The target is a TIGR03757 family integrating conjugative element protein from Halorhodospira.

Target sequence: MMRRCLPPLLLITLAPLVAWADQRIEVFVADEKTETKARQAASSQAAIYRVDQVQQRLRALESQLPDDPDEALDQARRSLNEAEKQRLEEALRAVALAVGLGIDQVPAVVIDRAAVVYGTTDPGEARQYLREAKDVP

Starting nanobody, numbered sequentially like the target: EVQLVESGGGLVQPGGSLRLSCAASGRTSSLDYVGWFRQAPGQEREFVALIYLSSGITDYSDSAKGRFTISRDNAKNTVYLQMNSLKPEDTGVYFCAAWGLRGGIRYYWGQGTQVTVSS

A model of the two together, with the target as the first chain:
């Protein structure tokens, strides 16, 4: 493929997308309603964390009670148990992350680990608030 | 409303052990979790371990797995972090945090205790 000059318009188009893609956006929510709003508002690059799921994941893991030692069947059960353990670990890490970042309310949007905006699930709205706050002397 | 006091930090040689304590007082019944975080100079605060108070289930960072054990004594409202096989990269200030999620997030930090691992 020949690497010739790309049209200037194509380079301009990529720059805004790259800038959006480079920001670290983390959204913290505590229920399904706000999680749904966050997913509807977020780009594919926002990470969305539920901070209320530890008990549900513990119950799901506990429902997978004792194994028959049949090796082939036990391997399938171990794989399912491992998936639920992963979900529990994710739920625990979401809570630890929120606390480590100093999140004391939900919903919250964290931008670049540098700013937190509460009361919204929408990264665009959060950015607007931060731009307006910076413009005040 | 909840106060946390860490203790047990100090200077230790590589391969040594320390036990950190986090004593909680005040309205501790609203808490769901207790955890340990650490911060080395110039670094972000890093998750180490947590315990879910209702069930006792625990989770650890990759760097803590196999070397550190979080446990609790509910009668004393105290959570422990047993740290074995300590390495220089474990050096930092260790913070206890406690939090609950009902009625919004509420969390509390202790002031931290210094852990230094060097010869």
């Amino acid at each position: 493929m020949m690497r010739r000059c790309l049209p200037p318009l194509l380079l301009i188009t990529l720059a805004p997308l790259v800038a959006w893609a480079d920001q670290r956006i983390e959204v913290f929510v505590a229920d399904e309603k706000t999680e749904t709003k966050a997913r509807q508002a977020a780009s594919s690059q926002a990470a969305i964390y539920r901070v209320d799921q530890v008990q549900q994941r513990l119950r799901a893991l506990e429902s997978q009670l004792p194994d028959d030692p049949d090796e082939a069947l036990d391997q399938a059960r171990r794989s399912l148990n491992e998936a639920e353990k992963q979900r529990l670990e994710e739920a625990l890490r979401a809570v630890a992350l929120a606390v480590g970042l100093g999140i004391d309310q939900v919903p919250a949007v964290v931008i670049d680990r540098a700013a937190v905006v509460y009361g919204t699930t929408d990264p665009g709205e959060a950015r607007q608030y931060l731009r307006e706050a910076k413009d005040v002397p | 409303e909840v106060q946390l006091v860490e203790s047990g930090g100090g200077l230790v040689q590589p391969g040594g052990s320390l036990r950190l304590s986090c004593a909680a007082s005040g309205r501790t019944s609203s808490l769901d979790y207790v955890g340990w975080f650490r911060q080395a100079p110039g670094q972000e605060r890093e998750f180490v371990a947590l315990i879910y108070l209702s069930s006792g289930i625990t989770d650890y960072s990759d760097s803590a797995k196999g070397r550190f054990t979080i446990s609790r004594d509910n009668a004393k409202n105290t959570v422990y972090l047993q740290m074995n096989s300590l390495k220089p990269e474990d050096t930092g200030v260790y913070f206890c945090a406690a939090w609950g999620l009902r009625g919004g997030i509420r969390y509390y930090w202790g002031q931290g205790t210094q852990v230094t691992v060097s010869s």

All structures and binding outcomes here are computed predictions, not measurements.

## Variant 1: Ile105

Problem: In the binder's CDR3 loop, Ile105 rests against target Ile103 and Asp104. What does changing isoleucine 105 to phenylalanine do?

Solution: It is predicted to weaken binding, so the starting sequence remains the working design. The ring touches the same two residues, and the contacts do not explain the loss.

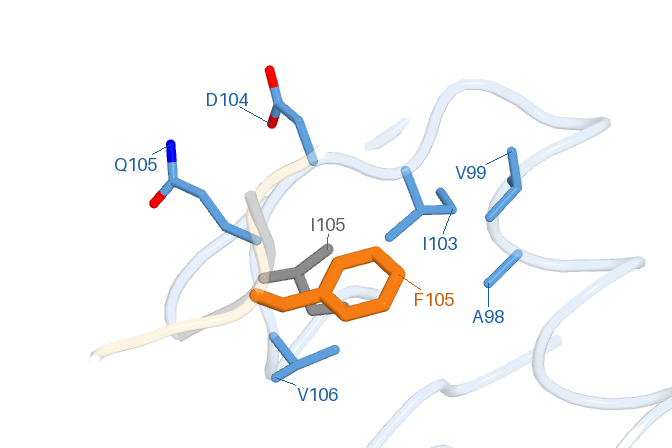
Isoleucine 105 to phenylalanine near target Ile103 and Asp104, with the old side chain gray, the new one orange and the target blue. Dashes in these pictures mark polar contacts in a single prediction; only those that persist from model to model count as bonds in the text.

## Variant 2: Trp99

Problem: CDR3's Trp99 covers target Val95 and Val99. How does tryptophan 99 to methionine fare?

Solution: Predicted binding is about the same, and Trp99 stays. Methionine reaches both valines, suggesting that this greasy patch accepts more than one hydrophobic shape.

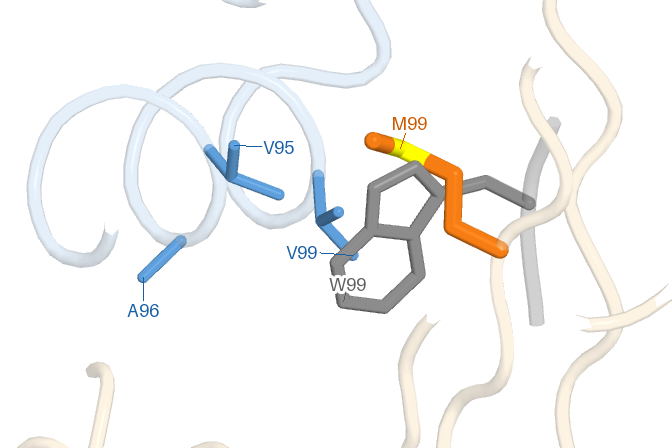
Tryptophan 99 to methionine, with target Val95, Ala96 and Val99.

## Variant 3: Ile105

Problem: Binder Ile105 touches target Ile103 and Asp104. What about isoleucine 105 to threonine?

Solution: The substitution is predicted to weaken binding and is dropped. Threonine keeps only Asp104, perhaps being too short and polar to pack against Ile103.

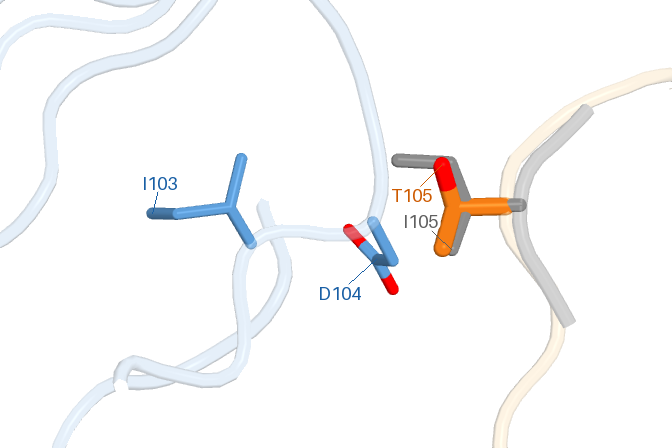
Isoleucine 105 to threonine, with target Ile103 and Asp104.

## Variant 4: Tyr52 and Tyr107

Problem: Tyr52 in CDR2 contacts target Val54 and Leu58. Tyr107 in CDR3 lies against target Val99, Gly102 and Asp104, hydrogen bonding to Gly102's backbone. What follows from tyrosine 52 to tryptophan plus tyrosine 107 to asparagine?

Solution: Predicted binding weakens, and neither is kept. Trp52 trades Val54 for Leu88, while Asn107 only grazes Val99 and Ile103. Either change could be responsible.

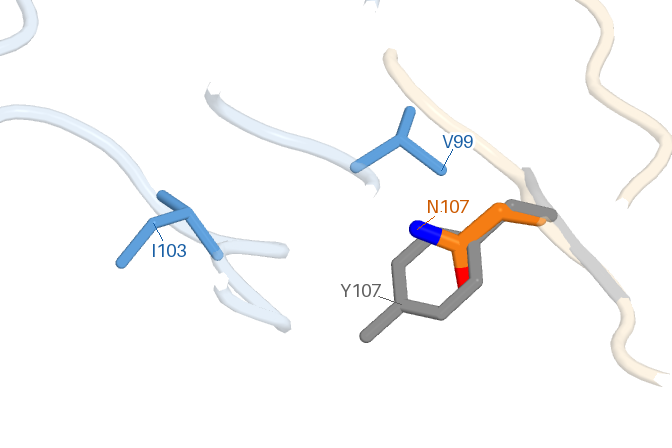
Tyrosine 107 to asparagine, with target Val99 and Ile103.

## Variant 5: Tyr107

Problem: Binder Tyr107 sits by the target's loop from Gly102 to Asp104. What happens with tyrosine 107 to arginine?

Solution: This is predicted to strengthen binding, and Arg107 enters the working design. It hydrogen bonds to the backbones of Gly102 and Ile103 and forms a salt bridge with Asp104, while binder Ile105 gains a backbone bond to Asp104. Fuller polar pairing with this loop probably helps.

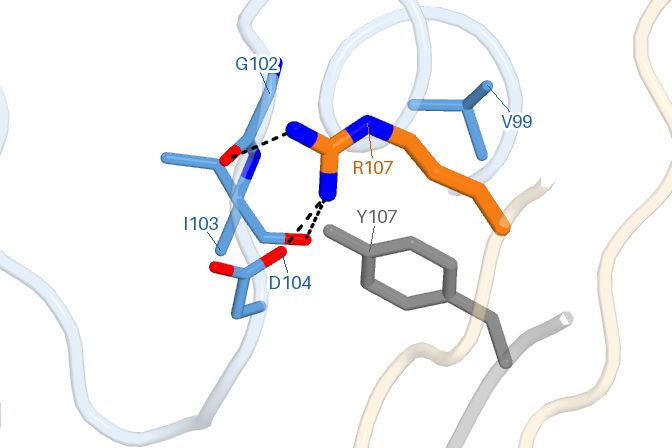
Tyrosine 107 to arginine, with target Val99, Gly102, Ile103 and Asp104.

## Variant 6: Ile105 and Arg107

Problem: Binder Ile105 and Arg107 both bond to the target loop around Asp104. How does it receive isoleucine 105 to tryptophan with arginine 107 to tryptophan?

Solution: The pair is predicted to weaken binding and is set aside. Trp105 moves to target Val51, Ala98 and Val99, and Trp107 lies along the loop. Both positions lose their polar bonds, which the extra bulk apparently cannot replace.

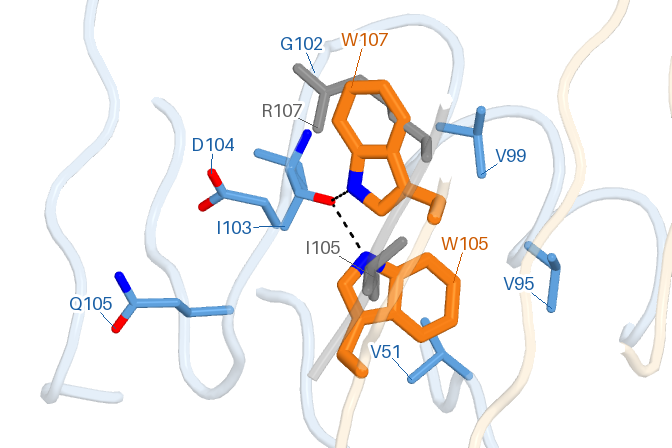
Tryptophan substitutions at 105 and 107, with target Val51, Val99, Ile103 and Asp104.

## Variant 7: Arg107

Problem: Binder Arg107 pairs with target Asp104 and the neighboring backbone. What does arginine 107 to histidine do?

Solution: Predicted binding strengthens, and His107 is carried forward. It packs against Val99, Gly102 and Asp104 and keeps the hydrogen bond to Ile103's backbone. The salt bridge is evidently dispensable, and a compact ring that donates a hydrogen bond may fit better. Elsewhere, binder Phe37 and Trp99 reach target Ala96, and binder Glu44 pairs with target Arg24.

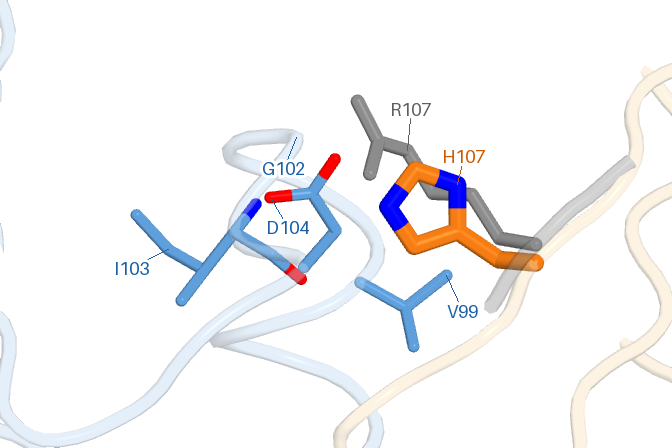
Arginine 107 to histidine, with target Val99, Gly102, Ile103 and Asp104.

## Variant 8: Tyr33

Problem: CDR1's Tyr33 now leans on target Val54. How does tyrosine 33 to leucine compare?

Solution: Weaker binding is predicted, so Tyr33 stays. Leucine contacts target Leu92 instead, and binder His107 loses its backbone bond. The cost may come from this knock-on change in CDR3.

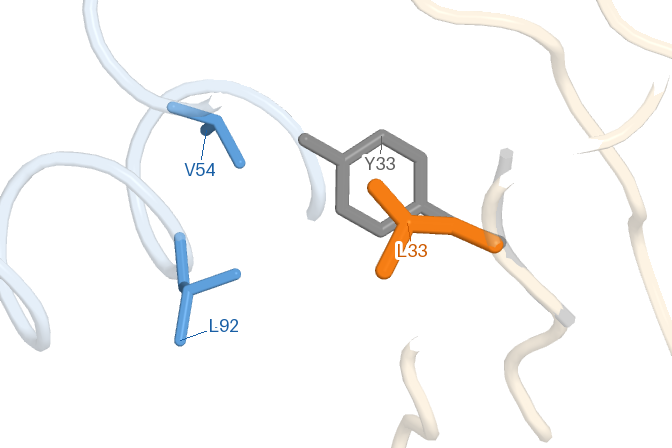
Tyrosine 33 to leucine, with target Val54 and Leu92.

## Variant 9: Tyr52

Problem: Binder Tyr52 currently touches target Leu58 and hydrogen bonds to Gln55. What does tyrosine 52 to tryptophan do alone?

Solution: It is predicted to weaken binding sharply and is discarded. Tryptophan keeps Leu58 but loses the hydrogen bond. The missing hydroxyl and the larger ring may both matter.

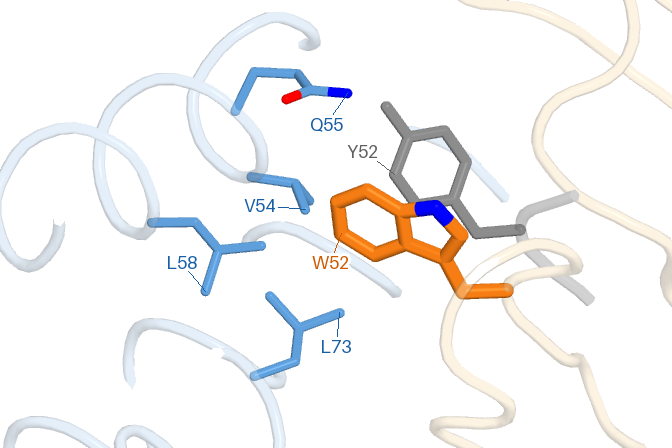
Tyrosine 52 to tryptophan, with target Val54, Gln55 and Leu58.

## Variant 10: Trp99

Problem: Binder Trp99 spans target Val95, Ala96 and Val99. What about tryptophan 99 to tyrosine?

Solution: Predicted binding hardly changes, and Trp99 remains. Tyrosine covers both valines and Ala98 and bonds to Ile103's backbone, while binder Glu44 loses its salt bridges. Covering the valines again seems sufficient here.

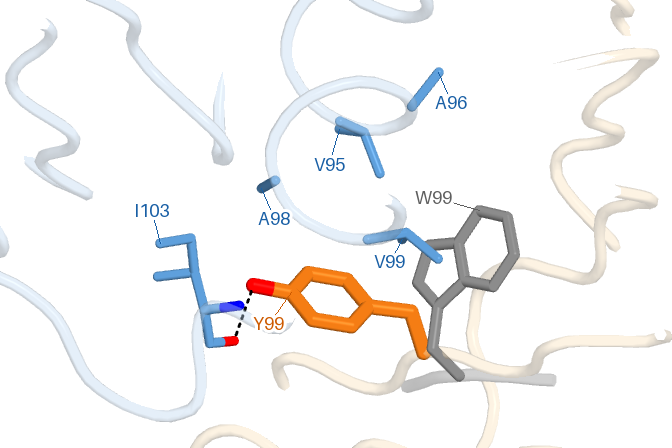
Tryptophan 99 to tyrosine, with target Val95, Ala98, Val99 and Ile103.

## Variant 11: Ser54 and Ser55

Problem: In CDR2, Ser54 has no steady partner and Ser55 just brushes target Leu58. What comes of serine 54 to arginine with serine 55 to leucine?

Solution: Together they are predicted to strengthen binding, and both join the working design. Arg54 forms a salt bridge with target Glu62, Leu55 packs against Glu62 and Leu65, and binder Tyr52 now hydrogen bonds to Glu62. The longer side chains probably exploit surface the serines could not reach, though their shares are unknown.

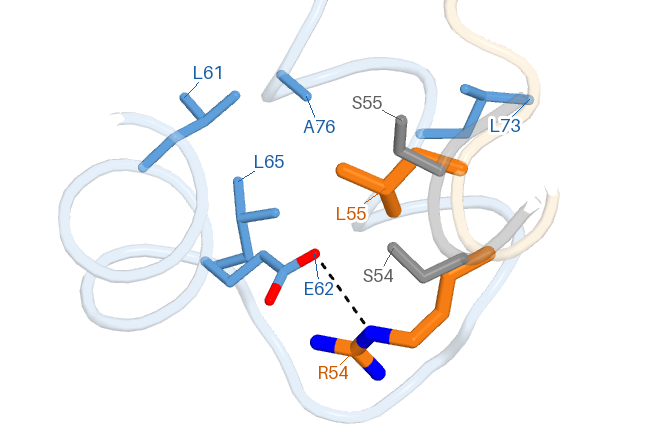
Serine 54 to arginine and serine 55 to leucine, with target Glu62 and Leu65.

## Variant 12: Tyr33 and Ile105

Problem: Binder Tyr33 now contacts target Val54, Leu58 and Leu92. Ile105 touches target Val51 and bonds to Asp104's backbone. How do tyrosine 33 to tryptophan and isoleucine 105 to asparagine fare together?

Solution: They are predicted to weaken binding, and both are dropped. Trp33 keeps the same partners, but Asn105 loses Val51 and the backbone bond, and binder His107 loses its bond too. A loosened CDR3 is a plausible cause, though neither substitution is isolated.

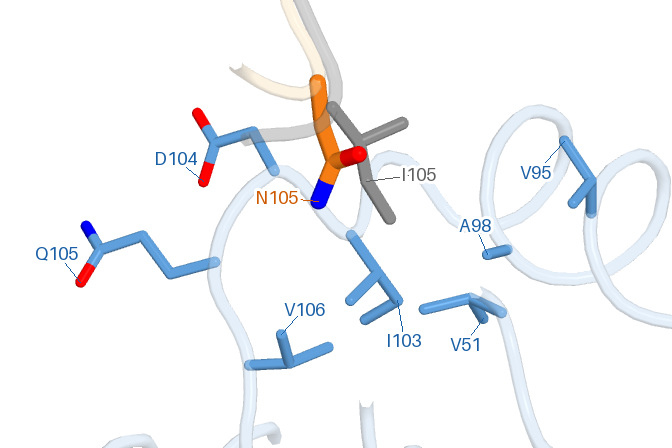
Isoleucine 105 to asparagine, with target Val51, Ile103 and Asp104.

## Variant 13: Leu55 and Leu101

Problem: Binder Leu55 meets target Glu62 and Leu65, and CDR3's Leu101 meets target Val95. What follows from leucine 55 to glutamine with leucine 101 to phenylalanine?

Solution: Predicted binding falls steeply, so both leucines stay. Polar Gln55 finds no lasting contact, while Phe101 still touches Val95. Lost hydrophobic packing may contribute, but the new ring could too.

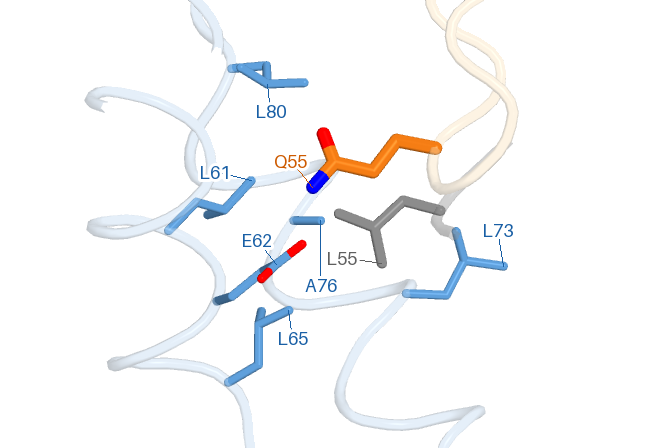
Leucine 55 to glutamine, with target Leu61, Glu62 and Leu65.

## Variant 14: Tyr33 and Arg54

Problem: Binder Tyr33 touches target Val54, Leu58 and Leu92, and binder Arg54 pairs with target Glu62. What about tyrosine 33 to serine plus arginine 54 to phenylalanine?

Solution: Predicted binding holds level, and the working design stands. Ser33 scarcely reaches Leu92, and binder Leu55 loses its contacts. However, Phe54 finds target Leu73 and Ala76, and binder Tyr52 takes up target Val54 and Leu92. This new packing may offset the losses.

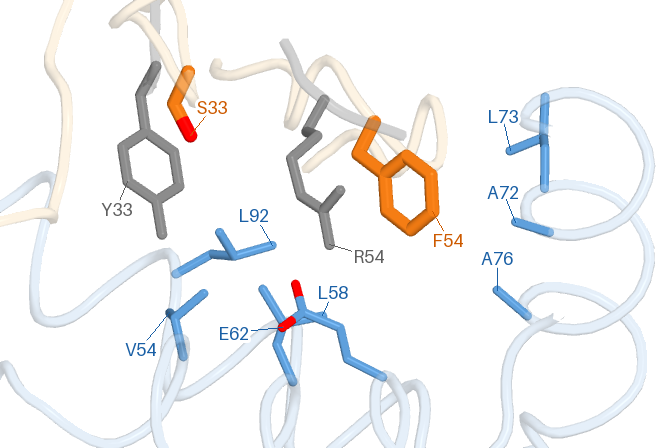
Tyrosine 33 to serine and arginine 54 to phenylalanine, with target Glu62, Leu73, Ala76 and Leu92.

## Variant 15: Ala97

Problem: At the base of CDR3, Ala97 makes only glancing contact with target Val99. What does alanine 97 to methionine do?

Solution: It is predicted to weaken binding and is not kept. Methionine packs against Val99, but the binder shifts and its Glu44 loses both salt bridges. There may be too little room for a long side chain.

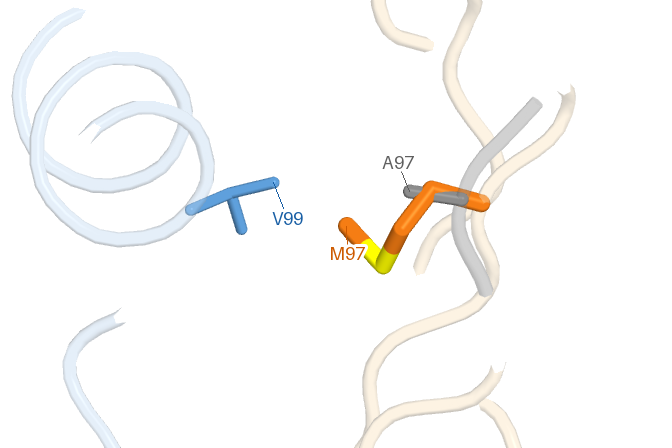
Alanine 97 to methionine, with target Val99.

## Variant 16: Tyr52 and Ile105

Problem: Binder Tyr52 engages target Leu58 and Glu62, and Ile105 engages target Val51 and Asp104. How does tyrosine 52 to tryptophan combine with isoleucine 105 to lysine?

Solution: Much weaker binding is predicted, and neither survives. The binder moves, Trp52 lacks the bond to Glu62, and Lys105 has no stable partner. Trp52 was costly alone, so lysine's share is unclear.

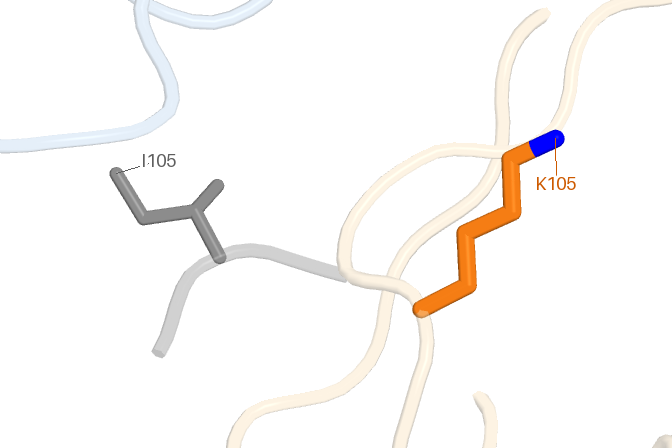
Isoleucine 105 to lysine, with no target residue near enough to draw.

## Variant 17: Arg54 and Arg102

Problem: Binder Arg54 forms a salt bridge with target Glu62, while CDR3's Arg102 has no regular contact. What happens with arginine 54 to asparagine and arginine 102 to tyrosine?

Solution: Predicted binding is essentially unchanged, and both arginines remain. Asn54 hydrogen bonds to Glu62, and Tyr102 only skims target Gln55 and Arg59. A positive charge at binder position 54 appears optional.

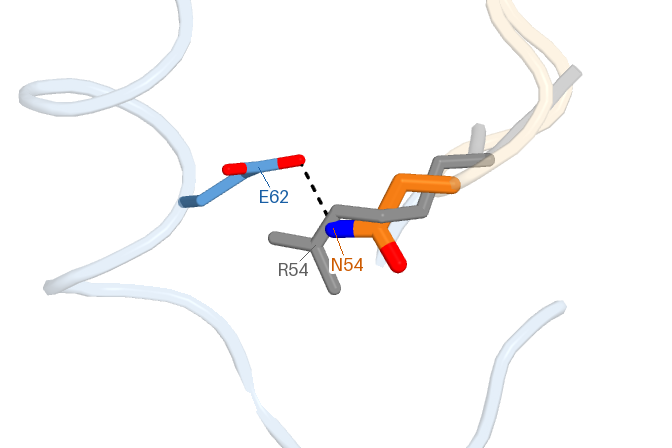
Arginine 54 to asparagine, with target Glu62.

## Variant 18: Tyr52 and Asp59

Problem: Binder Tyr52 touches target Leu58 and bonds to Glu62. CDR2's Asp59 pairs with target Arg93 but sits near the like-charged Glu89. What results from tyrosine 52 to tryptophan with aspartate 59 to glutamine?

Solution: The pair is predicted to weaken binding greatly and is dropped. The binder repositions, with Trp52 against target Leu61 and Glu62 and Gln59 bonded to the backbone of target Lys85. Removing the repulsion also removes the salt bridge, but with Trp52 present, glutamine's own effect is unknown.

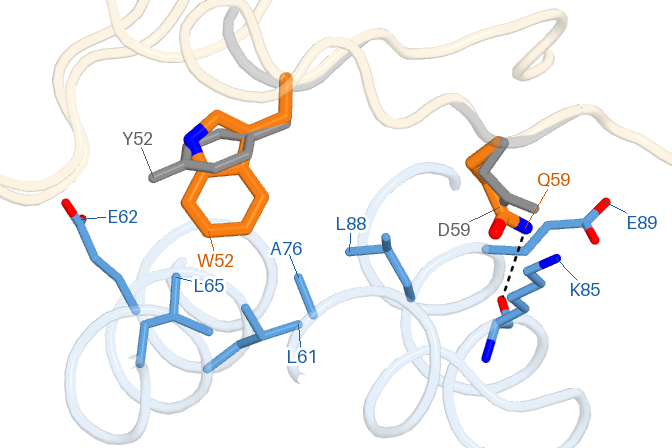
Tyrosine 52 to tryptophan and aspartate 59 to glutamine, with target Leu61, Glu62, Lys85 and Glu89.

## What the predictions favor

The best design is variant 11, carrying Arg54, Leu55 and His107. It has a confidently modelled interface and is predicted to bind far more strongly than the start.

Final sequence: EVQLVESGGGLVQPGGSLRLSCAASGRTSSLDYVGWFRQAPGQEREFVALIYLRLGITDYSDSAKGRFTISRDNAKNTVYLQMNSLKPEDTGVYFCAAWGLRGGIRHYWGQGTQVTVSS

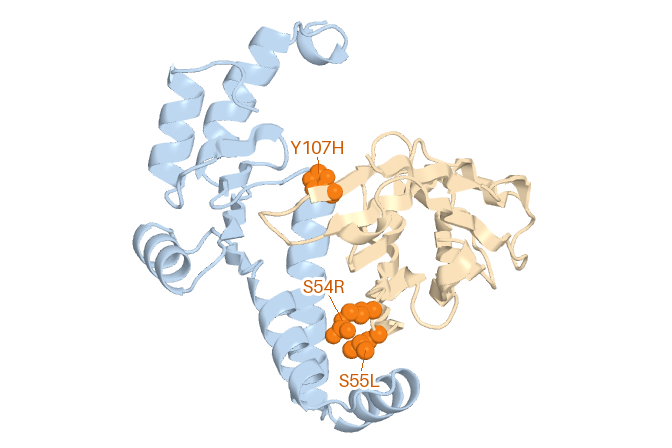
The final complex, with the target pale blue, the binder pale orange and the substituted side chains as orange spheres.

The predictions favor hydrophobic cover over target Val95, Ala96, Val99 and Gly100, supplied by binder Phe37, Phe47, Trp99, Leu101 and Trp109. Position 99 accepts methionine or tyrosine equally well. At the target loop from Gly102 to Asp104, they favor isoleucine at binder position 105 and a backbone hydrogen bond donor at 107, with histidine the best tried.

Around target Leu58, Glu62 and Leu65, they favor binder Tyr52, with leucine at 55 and a side chain at 54 that reaches the target, charged or not. Binder Tyr33 covers target Val54, Leu58 and Leu92, though serine is tolerated alongside Phe54. At the edges, binder Glu44 pairs with target Arg24 and Arg113, and binder Asp59 with target Arg93.

The clearest thing to avoid in the binder is tryptophan at 52. The predictions also disfavor methionine at 97, leucine at 33, the pairing of Gln55 with Phe101, and every tested variant that replaces Ile105.